# Mutations in a minibinder directed at ribosomal protein L22

Target, 50S ribosomal protein L22 from a Chloroflexota bacterium: MKIIDIDQKEMIAASKRGRARSAETQQLINVIKNLGRKSAKAVIIESGVTAAKIRSRLTYAAKLAGKRLKIAVRDDRVMFAIAPRKRRQ

Starting binder, 90 residues: HRERERERERERRAQQYAEYVLEEAKEVRRNPGDEEARERYRFFGREALALMPELLGIVRRIEREGPSEELRREARRVIREAARERLRRQ

Predicted starting complex, target first:
Amino acid sequence: MKIIDIDQKEMIAASKRGRARSAETQQLINVIKNLGRKSAKAVIIESGVTAAKIRSRLTYAAKLAGKRLKIAVRDDRVMFAIAPRKRRQ
Amino acid sequence: HRERERERERERRAQQYAEYVLEEAKEVRRNPGDEEARERYRFFGREALALMPELLGIVRRIEREGPSEELRREARRVIREAARERLRRQ
Repeated sequence: MKIIDIDQKEMIAASKRGRARSAETQQLINVIKNLGRKSAKAVIIESGVTAAKIRSRLTYAAKLAGKRLKIAVRDDRVMFAIAPRKRRQ
Repeated sequence: HRERERERERERRAQQYAEYVLEEAKEVRRNPGDEEARERYRFFGREALALMPELLGIVRRIEREGPSEELRREARRVIREAARERLRRQ
């Protein structure tokens, strides 16, 4: 999983409050909020973690970020990008 | 045909969200103190029911009994039958 910079004070406060939102979820929210429409990223599937778990975490973080994701699973990674608009009038 | 596509998409999303409910229910039982897992579980439960209200009985059984392969199979069946029923009314 790629690590991005976040406000350390925000991270520390979240930890002290008994885990209302994990550092992992906040990291994913930040990545998703900064994801460009022409960009894609991937979470590398590490030992002991299932693609289903990563998919659910991405979907939850995307909801909190106010975005919709297109998610594709490959052998060693879960790829994601901002979903294109689905509806035409 | 456009209504068929809409119902296929609803069915697919409902199957996805039901799987998320089951996954997060496992996490909650493995670590009852994980408040975020509980929040994810509640979120996916609400989303699944918004897509397929017919899942209410399944969601209540997951809450009471915990997740299981039997409940996963039953959820798939309930969703498939609900999708079929909606198409028949068209």

The target site comprises a helical face spanning Ala52 to Lys63, nearby Thr50, and a second segment from Gly18 to Thr25. It mixes basic and hydroxyl-bearing side chains, and the binder meets it with helices 1 and 2. All structures and binding effects are computed, and none is measured experimentally. Each variant is compared with the parent sequence, the best design up to that point.

## 1. p.Arg2Glu/p.Tyr20Ser

Consider p.Arg2Glu/p.Tyr20Ser, which is predicted to improve binding. In binder helix 1, Tyr20 lies against target Arg55, Ser56 and Thr59, whereas the smaller serine hydrogen-bonds to Ser56. Position 2 makes no lasting target contact as either residue. A compact hydroxyl group may suit this polar surface better than a ring, although the mutations are not tested separately. This variant becomes the parent sequence.

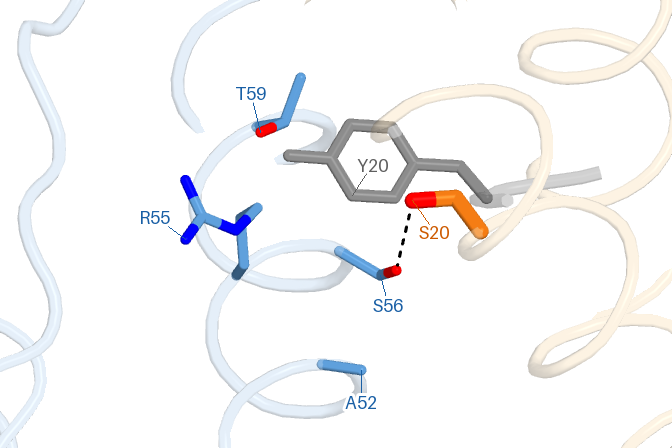
Close-up of p.Tyr20Ser with target Ala52, Arg55, Ser56 and Thr59, showing the old side chain in gray, the new one in orange and target residues in blue. These views use one predicted model apiece and draw its polar contacts as dashes; a bond that most other predictions lack is treated as absent in the text.

## 2. p.Phe44Gln

The p.Phe44Gln variant is expected to gain affinity. In binder helix 2, Phe44 rests on target Ser56, Thr59 and Tyr60. Glutamine gives up the Tyr60 contact but hydrogen-bonds to Thr59 and to the side chain and backbone of Ser56. Binder Glu23 also gains a hydrogen bond to target Thr50, while binder Glu36 leaves target Arg21. The amide probably helps by satisfying polar groups that a phenyl ring can only cover. The mutation is carried forward.

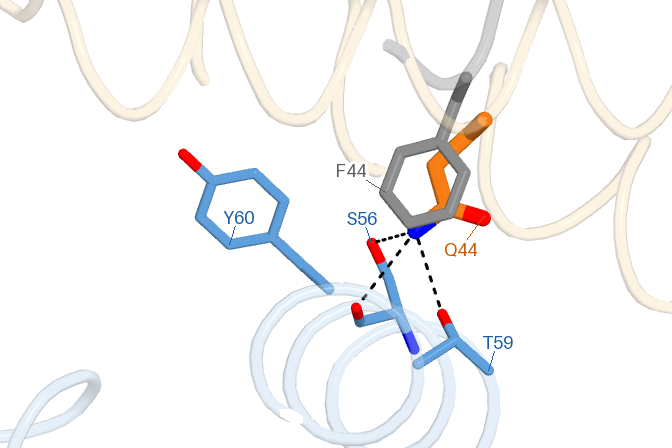
Position 44 in p.Phe44Gln, with target Ser56, Thr59 and Tyr60.

## 3. p.Glu36Gly/p.Arg40Met

Adding p.Glu36Gly/p.Arg40Met should make predicted binding much weaker, and no reliable bound arrangement emerges. In helix 2 of the parent sequence, Glu36 hydrogen-bonds to target Ser22 and Thr25, and Arg40 lies along target Arg57 and Tyr60. Glycine removes the carboxylate and may loosen the helix, while methionine lacks arginine's polar tip. Either change could be responsible.

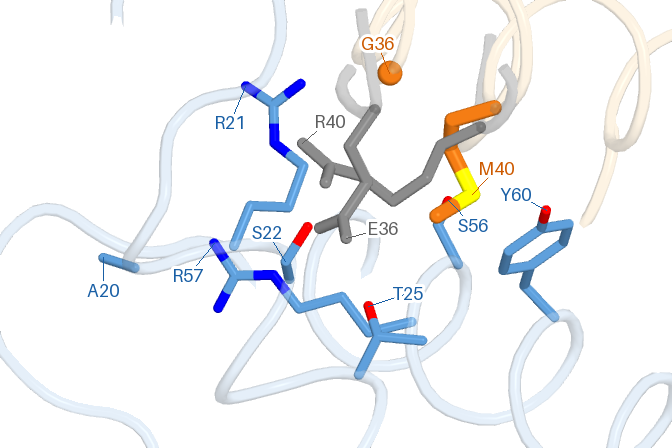
The p.Glu36Gly/p.Arg40Met mutations near target Ser22, Thr25, Arg57 and Tyr60.

## 4. p.Glu24Trp/p.Phe43Leu

Relative to the parent sequence, the binder carrying p.Glu24Trp/p.Phe43Leu shows a large loss of computed affinity, and its placement is uncertain. Glu24, in helix 1, normally hydrogen-bonds to target Ser56 and forms a salt bridge with Arg57. Phe43, in helix 2, covers target Thr59, Tyr60 and Lys63. Tryptophan cannot supply the charge and leucine offers less surface, so both may contribute.

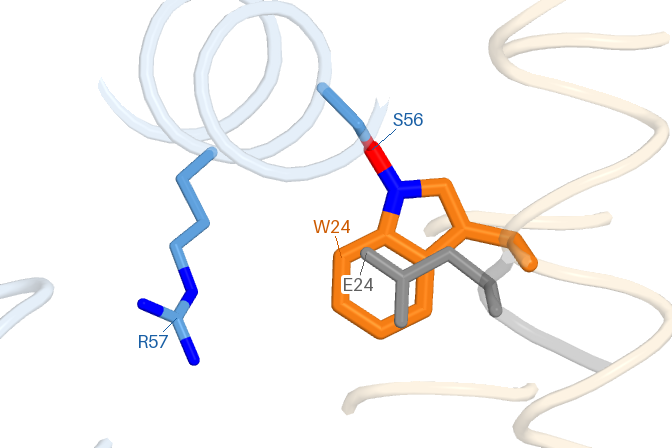
Close-up of p.Glu24Trp with target Ser56 and Arg57.

## 5. p.Glu23Asp/p.Glu24Lys

The p.Glu23Asp/p.Glu24Lys variant is predicted to associate far less readily than the parent sequence, with no dependable model of the complex. Binder Glu23 reaches target Thr50 across Ala52 and Lys53, and aspartate may be too short to do so. Lysine at binder position 24 would replace the attraction to target Arg57 with repulsion.

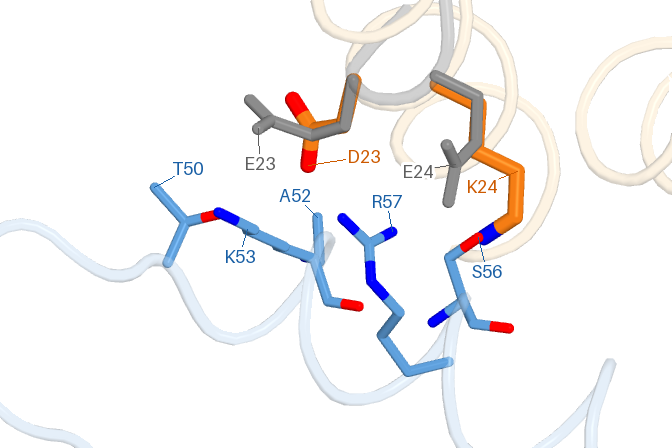
The p.Glu23Asp/p.Glu24Lys variant overlaid on the earlier design's pose, with target Thr50, Ala52, Lys53, Ser56 and Arg57.

## 6. p.Glu19Lys/p.Glu35Asn

For p.Glu19Lys/p.Glu35Asn, predicted affinity stays about level. Binder position 19, in helix 1, only grazes target Ala52 with either charge. In helix 2, Glu35 brushes target Gly18 and Arg19, and asparagine makes no persistent contact. Both positions appear peripheral, and the parent sequence is retained.

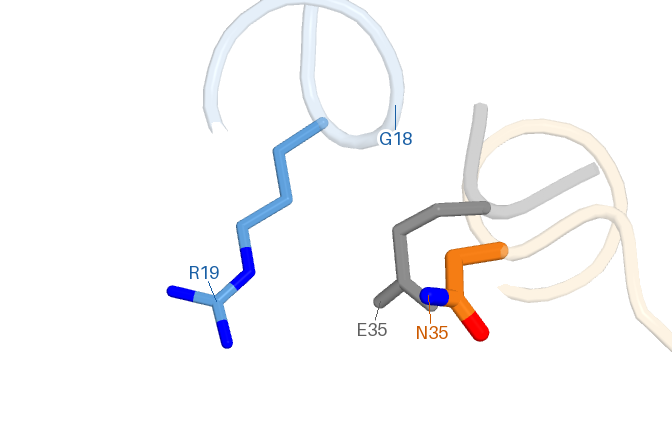
Close-up of p.Glu35Asn beside target Gly18 and Arg19.

## 7. p.Glu27Leu/p.Glu35Pro

Consider p.Glu27Leu/p.Glu35Pro, which leaves modelled binding essentially unchanged. Binder Glu27, in helix 1, has only marginal contact with target Arg57, and leucine just reaches Lys53 and Arg57. Pro35 skims target Arg19 and Ala20, while binder Glu36 gains contact with target Arg21 and Ser22. Proline may be tolerated because it sits near the start of helix 2. Neither mutation is kept.

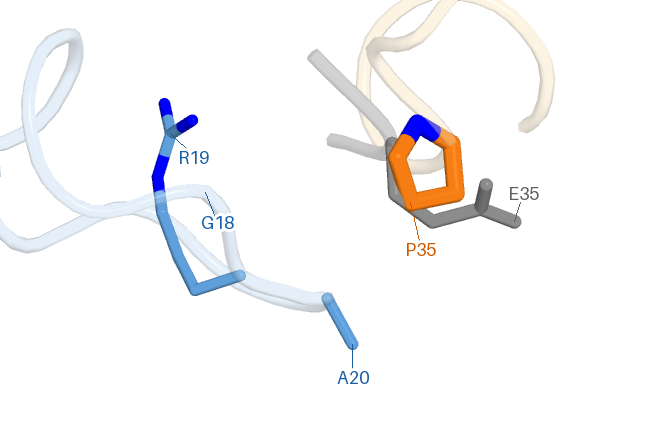
Position 35 in p.Glu35Pro, with target Gly18, Arg19 and Ala20.

## 8. p.Glu23His/p.Arg40Phe

The p.Glu23His/p.Arg40Phe variant is expected to lose much of its affinity, and it cannot be placed reliably on the target. Histidine removes the binder carboxylate that bonds to target Thr50 beside Lys53. Phenylalanine puts a rigid ring where flexible Arg40 follows target Arg57 and Tyr60. Their separate effects are unresolved.

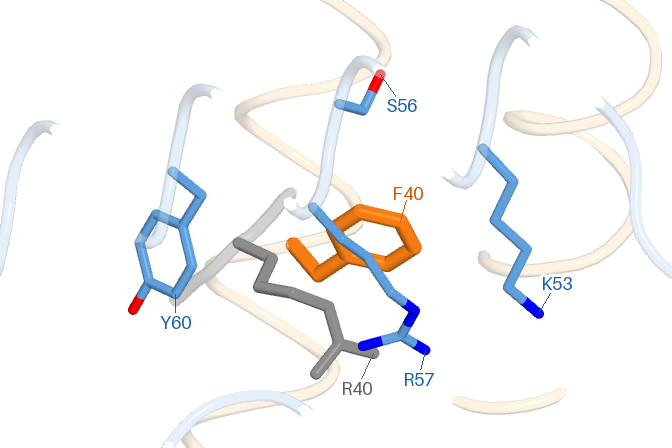
Close-up of p.Arg40Phe with target Lys53, Ser56, Arg57 and Tyr60.

## 9. p.Gln16Asp/p.Val21Leu

Adding p.Gln16Asp/p.Val21Leu should make binding tighter, according to the prediction. In binder helix 1, Gln16 rests against target Arg55, and aspartate preserves this contact while adding a salt bridge. Neither valine nor leucine at position 21 engages the target consistently. The new charge pair is the likelier explanation, though leucine could help within the binder. Both mutations enter the parent sequence.

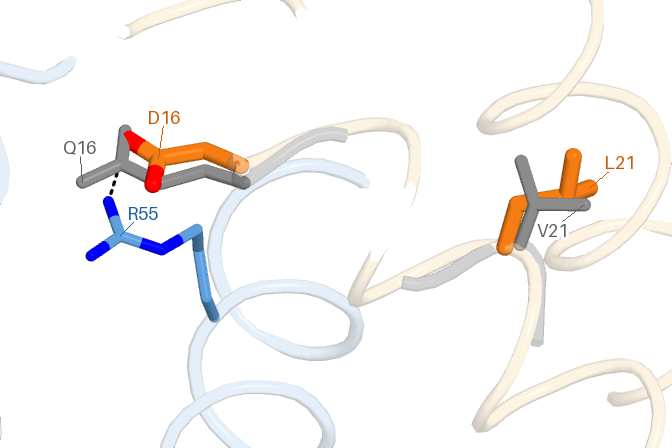
The p.Gln16Asp/p.Val21Leu mutations, with target Arg55.

## 10. p.Glu36Ser/p.Phe43Glu

Compared with the parent sequence, the binder carrying p.Glu36Ser/p.Phe43Glu shows a steep fall in predicted affinity and has no well-defined binding mode. Serine is probably too short to reproduce the bonds from Glu36 to target Ser22 and Thr25. Glutamate at binder position 43 could in principle pair with target Lys63, but it removes the ring that covers Thr59 and Tyr60.

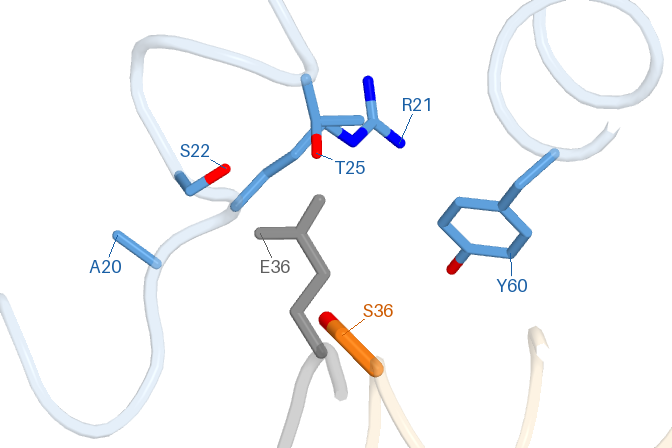
Close-up of p.Glu36Ser with target Arg21, Ser22, Thr25 and Tyr60.

## 11. p.Arg40Tyr

The p.Arg40Tyr variant is predicted to associate far less readily. Tyrosine keeps contact with target Arg57 and Tyr60, adds a hydrogen bond to Thr25, and removes the positive charge next to Arg57. However, binder Glu36 loses its contact with target Tyr60. The contacts do not fully explain so large a decline, but arginine may help position neighboring side chains. This single mutation shows that the model prefers Arg40 despite the nearby like charge.

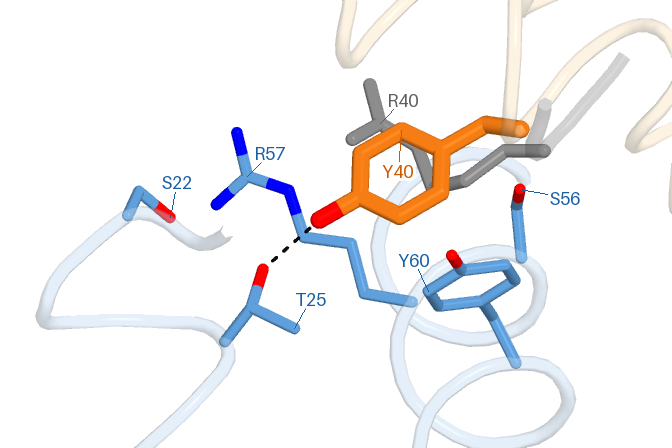
Position 40 in p.Arg40Tyr, with target Thr25, Ser56, Arg57 and Tyr60.

## 12. p.Glu36Asp/p.Arg40Glu

For p.Glu36Asp/p.Arg40Glu, computed affinity declines sharply, and the bound geometry is unresolved. Aspartate keeps the charge of binder Glu36 but shortens its reach toward target Ser22 and Thr25. Glutamate at binder position 40 looks complementary to target Arg57, yet it may repel Asp36, one helical turn away.

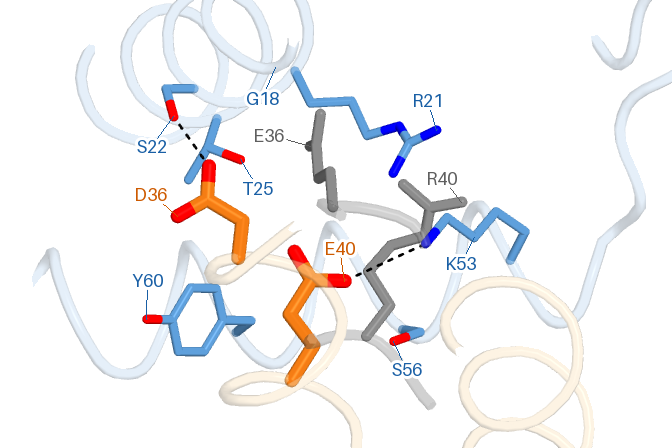
The p.Glu36Asp/p.Arg40Glu mutations near target Ser22, Thr25, Ser56 and Tyr60.

## 13. p.Arg40Trp/p.Phe43Trp

Consider p.Arg40Trp/p.Phe43Trp, which greatly worsens predicted binding and yields no trustworthy complex. Binder Arg40 and Phe43 both lie against target Tyr60. Bulky indole rings on successive turns of helix 2 may crowd this region, although the loss of arginine alone could suffice.

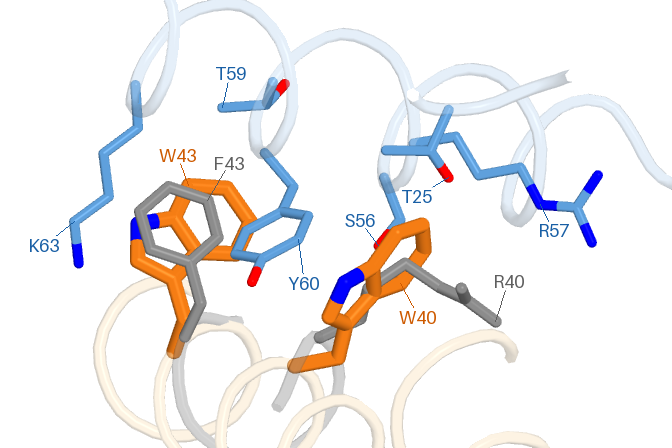
Close-up of p.Arg40Trp/p.Phe43Trp with target Arg57, Thr59, Tyr60 and Lys63.

## 14. p.Glu19Thr/p.Glu24Asn

The p.Glu19Thr/p.Glu24Asn variant is expected to lose substantial affinity. Binder Thr19 sits more firmly on target Ala52, and Asn24 keeps the hydrogen bond to target Ser56 but loses the salt bridge to Arg57. Binder Glu27 pairs with Arg57 instead, while Ser20, Glu23 and Gln44 each lose some contact with the target. A hydrogen bond alone therefore seems insufficient at position 24, though Thr19 is not tested separately.

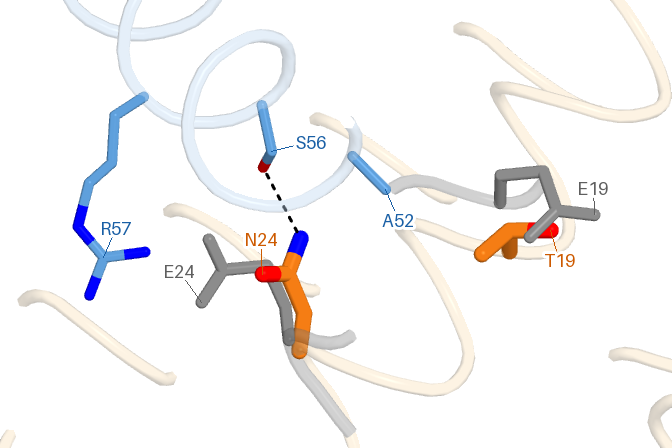
The p.Glu19Thr/p.Glu24Asn mutations, with target Ala52, Ser56 and Arg57.

## 15. p.Glu19Arg/p.Arg40Asn

Adding p.Glu19Arg/p.Arg40Asn should make modelled binding much weaker. Binder Asn40 contacts target Ser56 in place of Arg57 and Tyr60, and binder Arg19 only brushes target Thr50. The binder shifts, bringing its Phe43 onto target Arg55 and Ser56 and breaking the salt bridge from its Asp16 to Arg55. Because position 19 tolerates lysine in variant 6, the loss of Arg40 is the more plausible cause.

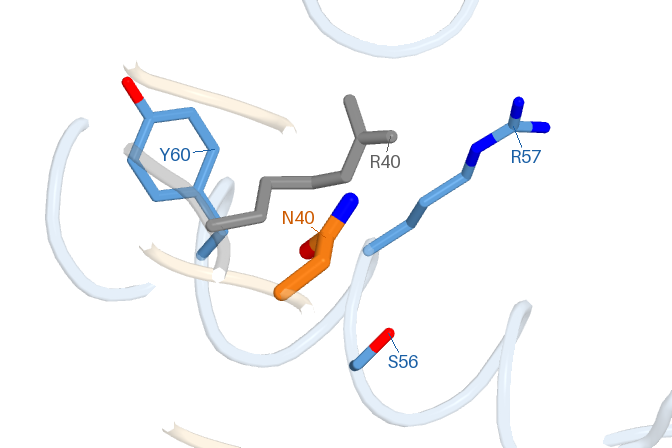
Close-up of p.Arg40Asn with target Ser56, Arg57 and Tyr60.

## 16. p.Glu24Tyr

Relative to the parent sequence, the binder carrying p.Glu24Tyr shows a large loss of predicted affinity, and its position on the target is uncertain. This mutation isolates binder position 24. Tyrosine can hydrogen-bond, but it is bulky and neutral, so it probably cannot replace a carboxylate that engages target Ser56 and Arg57 together.

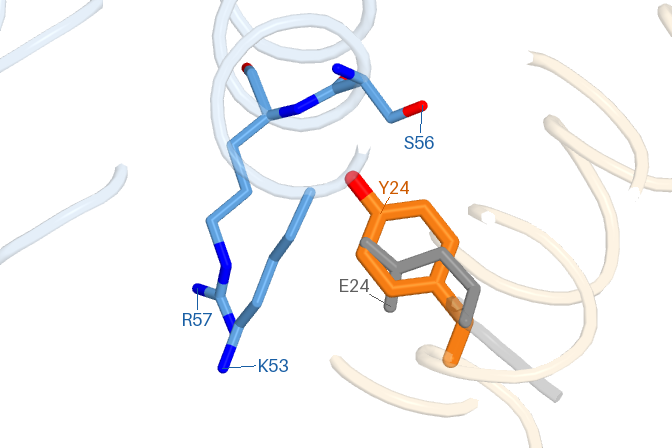
Position 24 in p.Glu24Tyr, with target Lys53, Ser56 and Arg57.

## 17. p.Glu24His/p.Glu35Val

The p.Glu24His/p.Glu35Val variant is predicted to associate far less readily, without a credible bound arrangement. Valine replaces binder Glu35, which rests on target Arg19 in the current parent sequence, but earlier mutations at this position are tolerated. Histidine is the likelier cause because, like every other replacement for Glu24, it offers target Arg57 no negative charge.

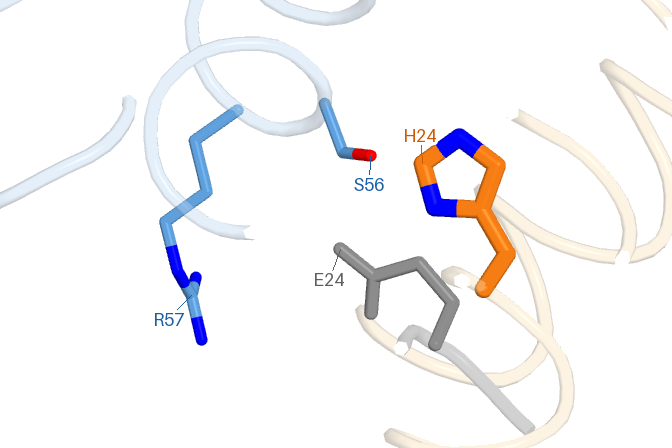
Close-up of p.Glu24His beside target Ser56 and Arg57.

## 18. p.Glu36Tyr/p.Arg40Glu

For p.Glu36Tyr/p.Arg40Glu, computed affinity falls far below that of the parent sequence, and no reliable complex forms in the model. Tyrosine replaces the binder carboxylate bonded to target Ser22 and Thr25, and glutamate again removes the long Arg40 side chain from target Arg57 and Tyr60. With no acid at position 36 here, repulsion between the two binder positions cannot be the common explanation for this variant and variant 12.

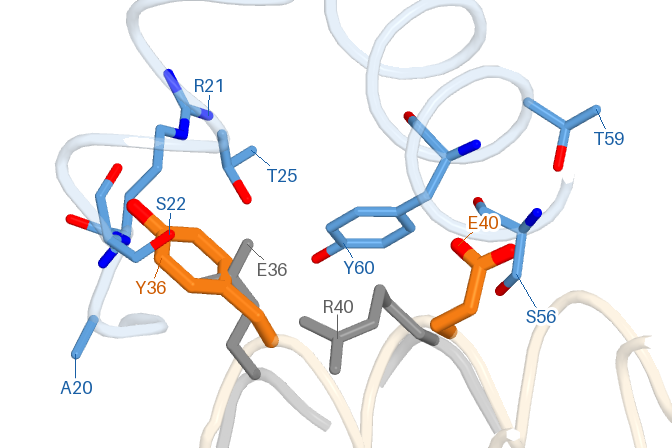
The p.Glu36Tyr/p.Arg40Glu variant overlaid on the earlier design's pose, with target Ser22, Thr25, Ser56 and Tyr60.

## Final design and interface preferences

The best design is variant 9, which carries p.Arg2Glu/p.Gln16Asp/p.Tyr20Ser/p.Val21Leu/p.Phe44Gln. It is predicted to bind far better than the starting binder, and its interface is modelled with confidence.

Final sequence: HEERERERERERRAQDYAESLLEEAKEVRRNPGDEEARERYRFQGREALALMPELLGIVRRIEREGPSEELRREARRVIREAARERLRRQ

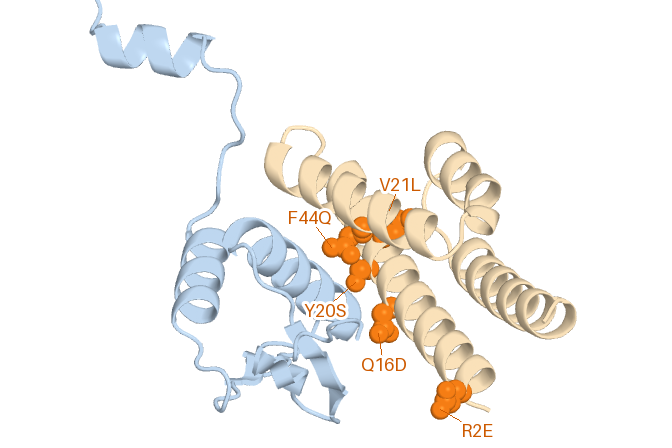
The whole final complex, with the target in pale blue, the binder in pale orange and side chains that differ from the start as orange spheres.

The predictions favor acids on binder helix 1 facing the target's arginines, with Asp16 at Arg55 and Glu24 at Arg57 and Ser56. Around target Ser56, they favor polar side chains over aromatic rings: binder Gln44 bonds to Ser56 and Thr59, and binder Ser20 touches Ser56 while bonding to the Ala52 backbone. On helix 2, they favor keeping the long Arg40 side chain against target Arg57 and Tyr60, despite its charge. Single mutations support Glu24, Arg40 and Gln44, whereas Asp16 and Ser20 each arrive with a second change.

The predictions also favor retaining binder Glu23 near target Thr50, Glu36 at Ser22 and Thr25, and the Phe43 ring over Thr59, Tyr60 and Lys63. This evidence is weaker, because each is changed only alongside another interface residue. Binder positions 19, 27 and 35 appear more permissive. The changes to avoid are removing the negative charge at position 24, replacing Arg40 and, less certainly, shortening Glu23 or Glu36.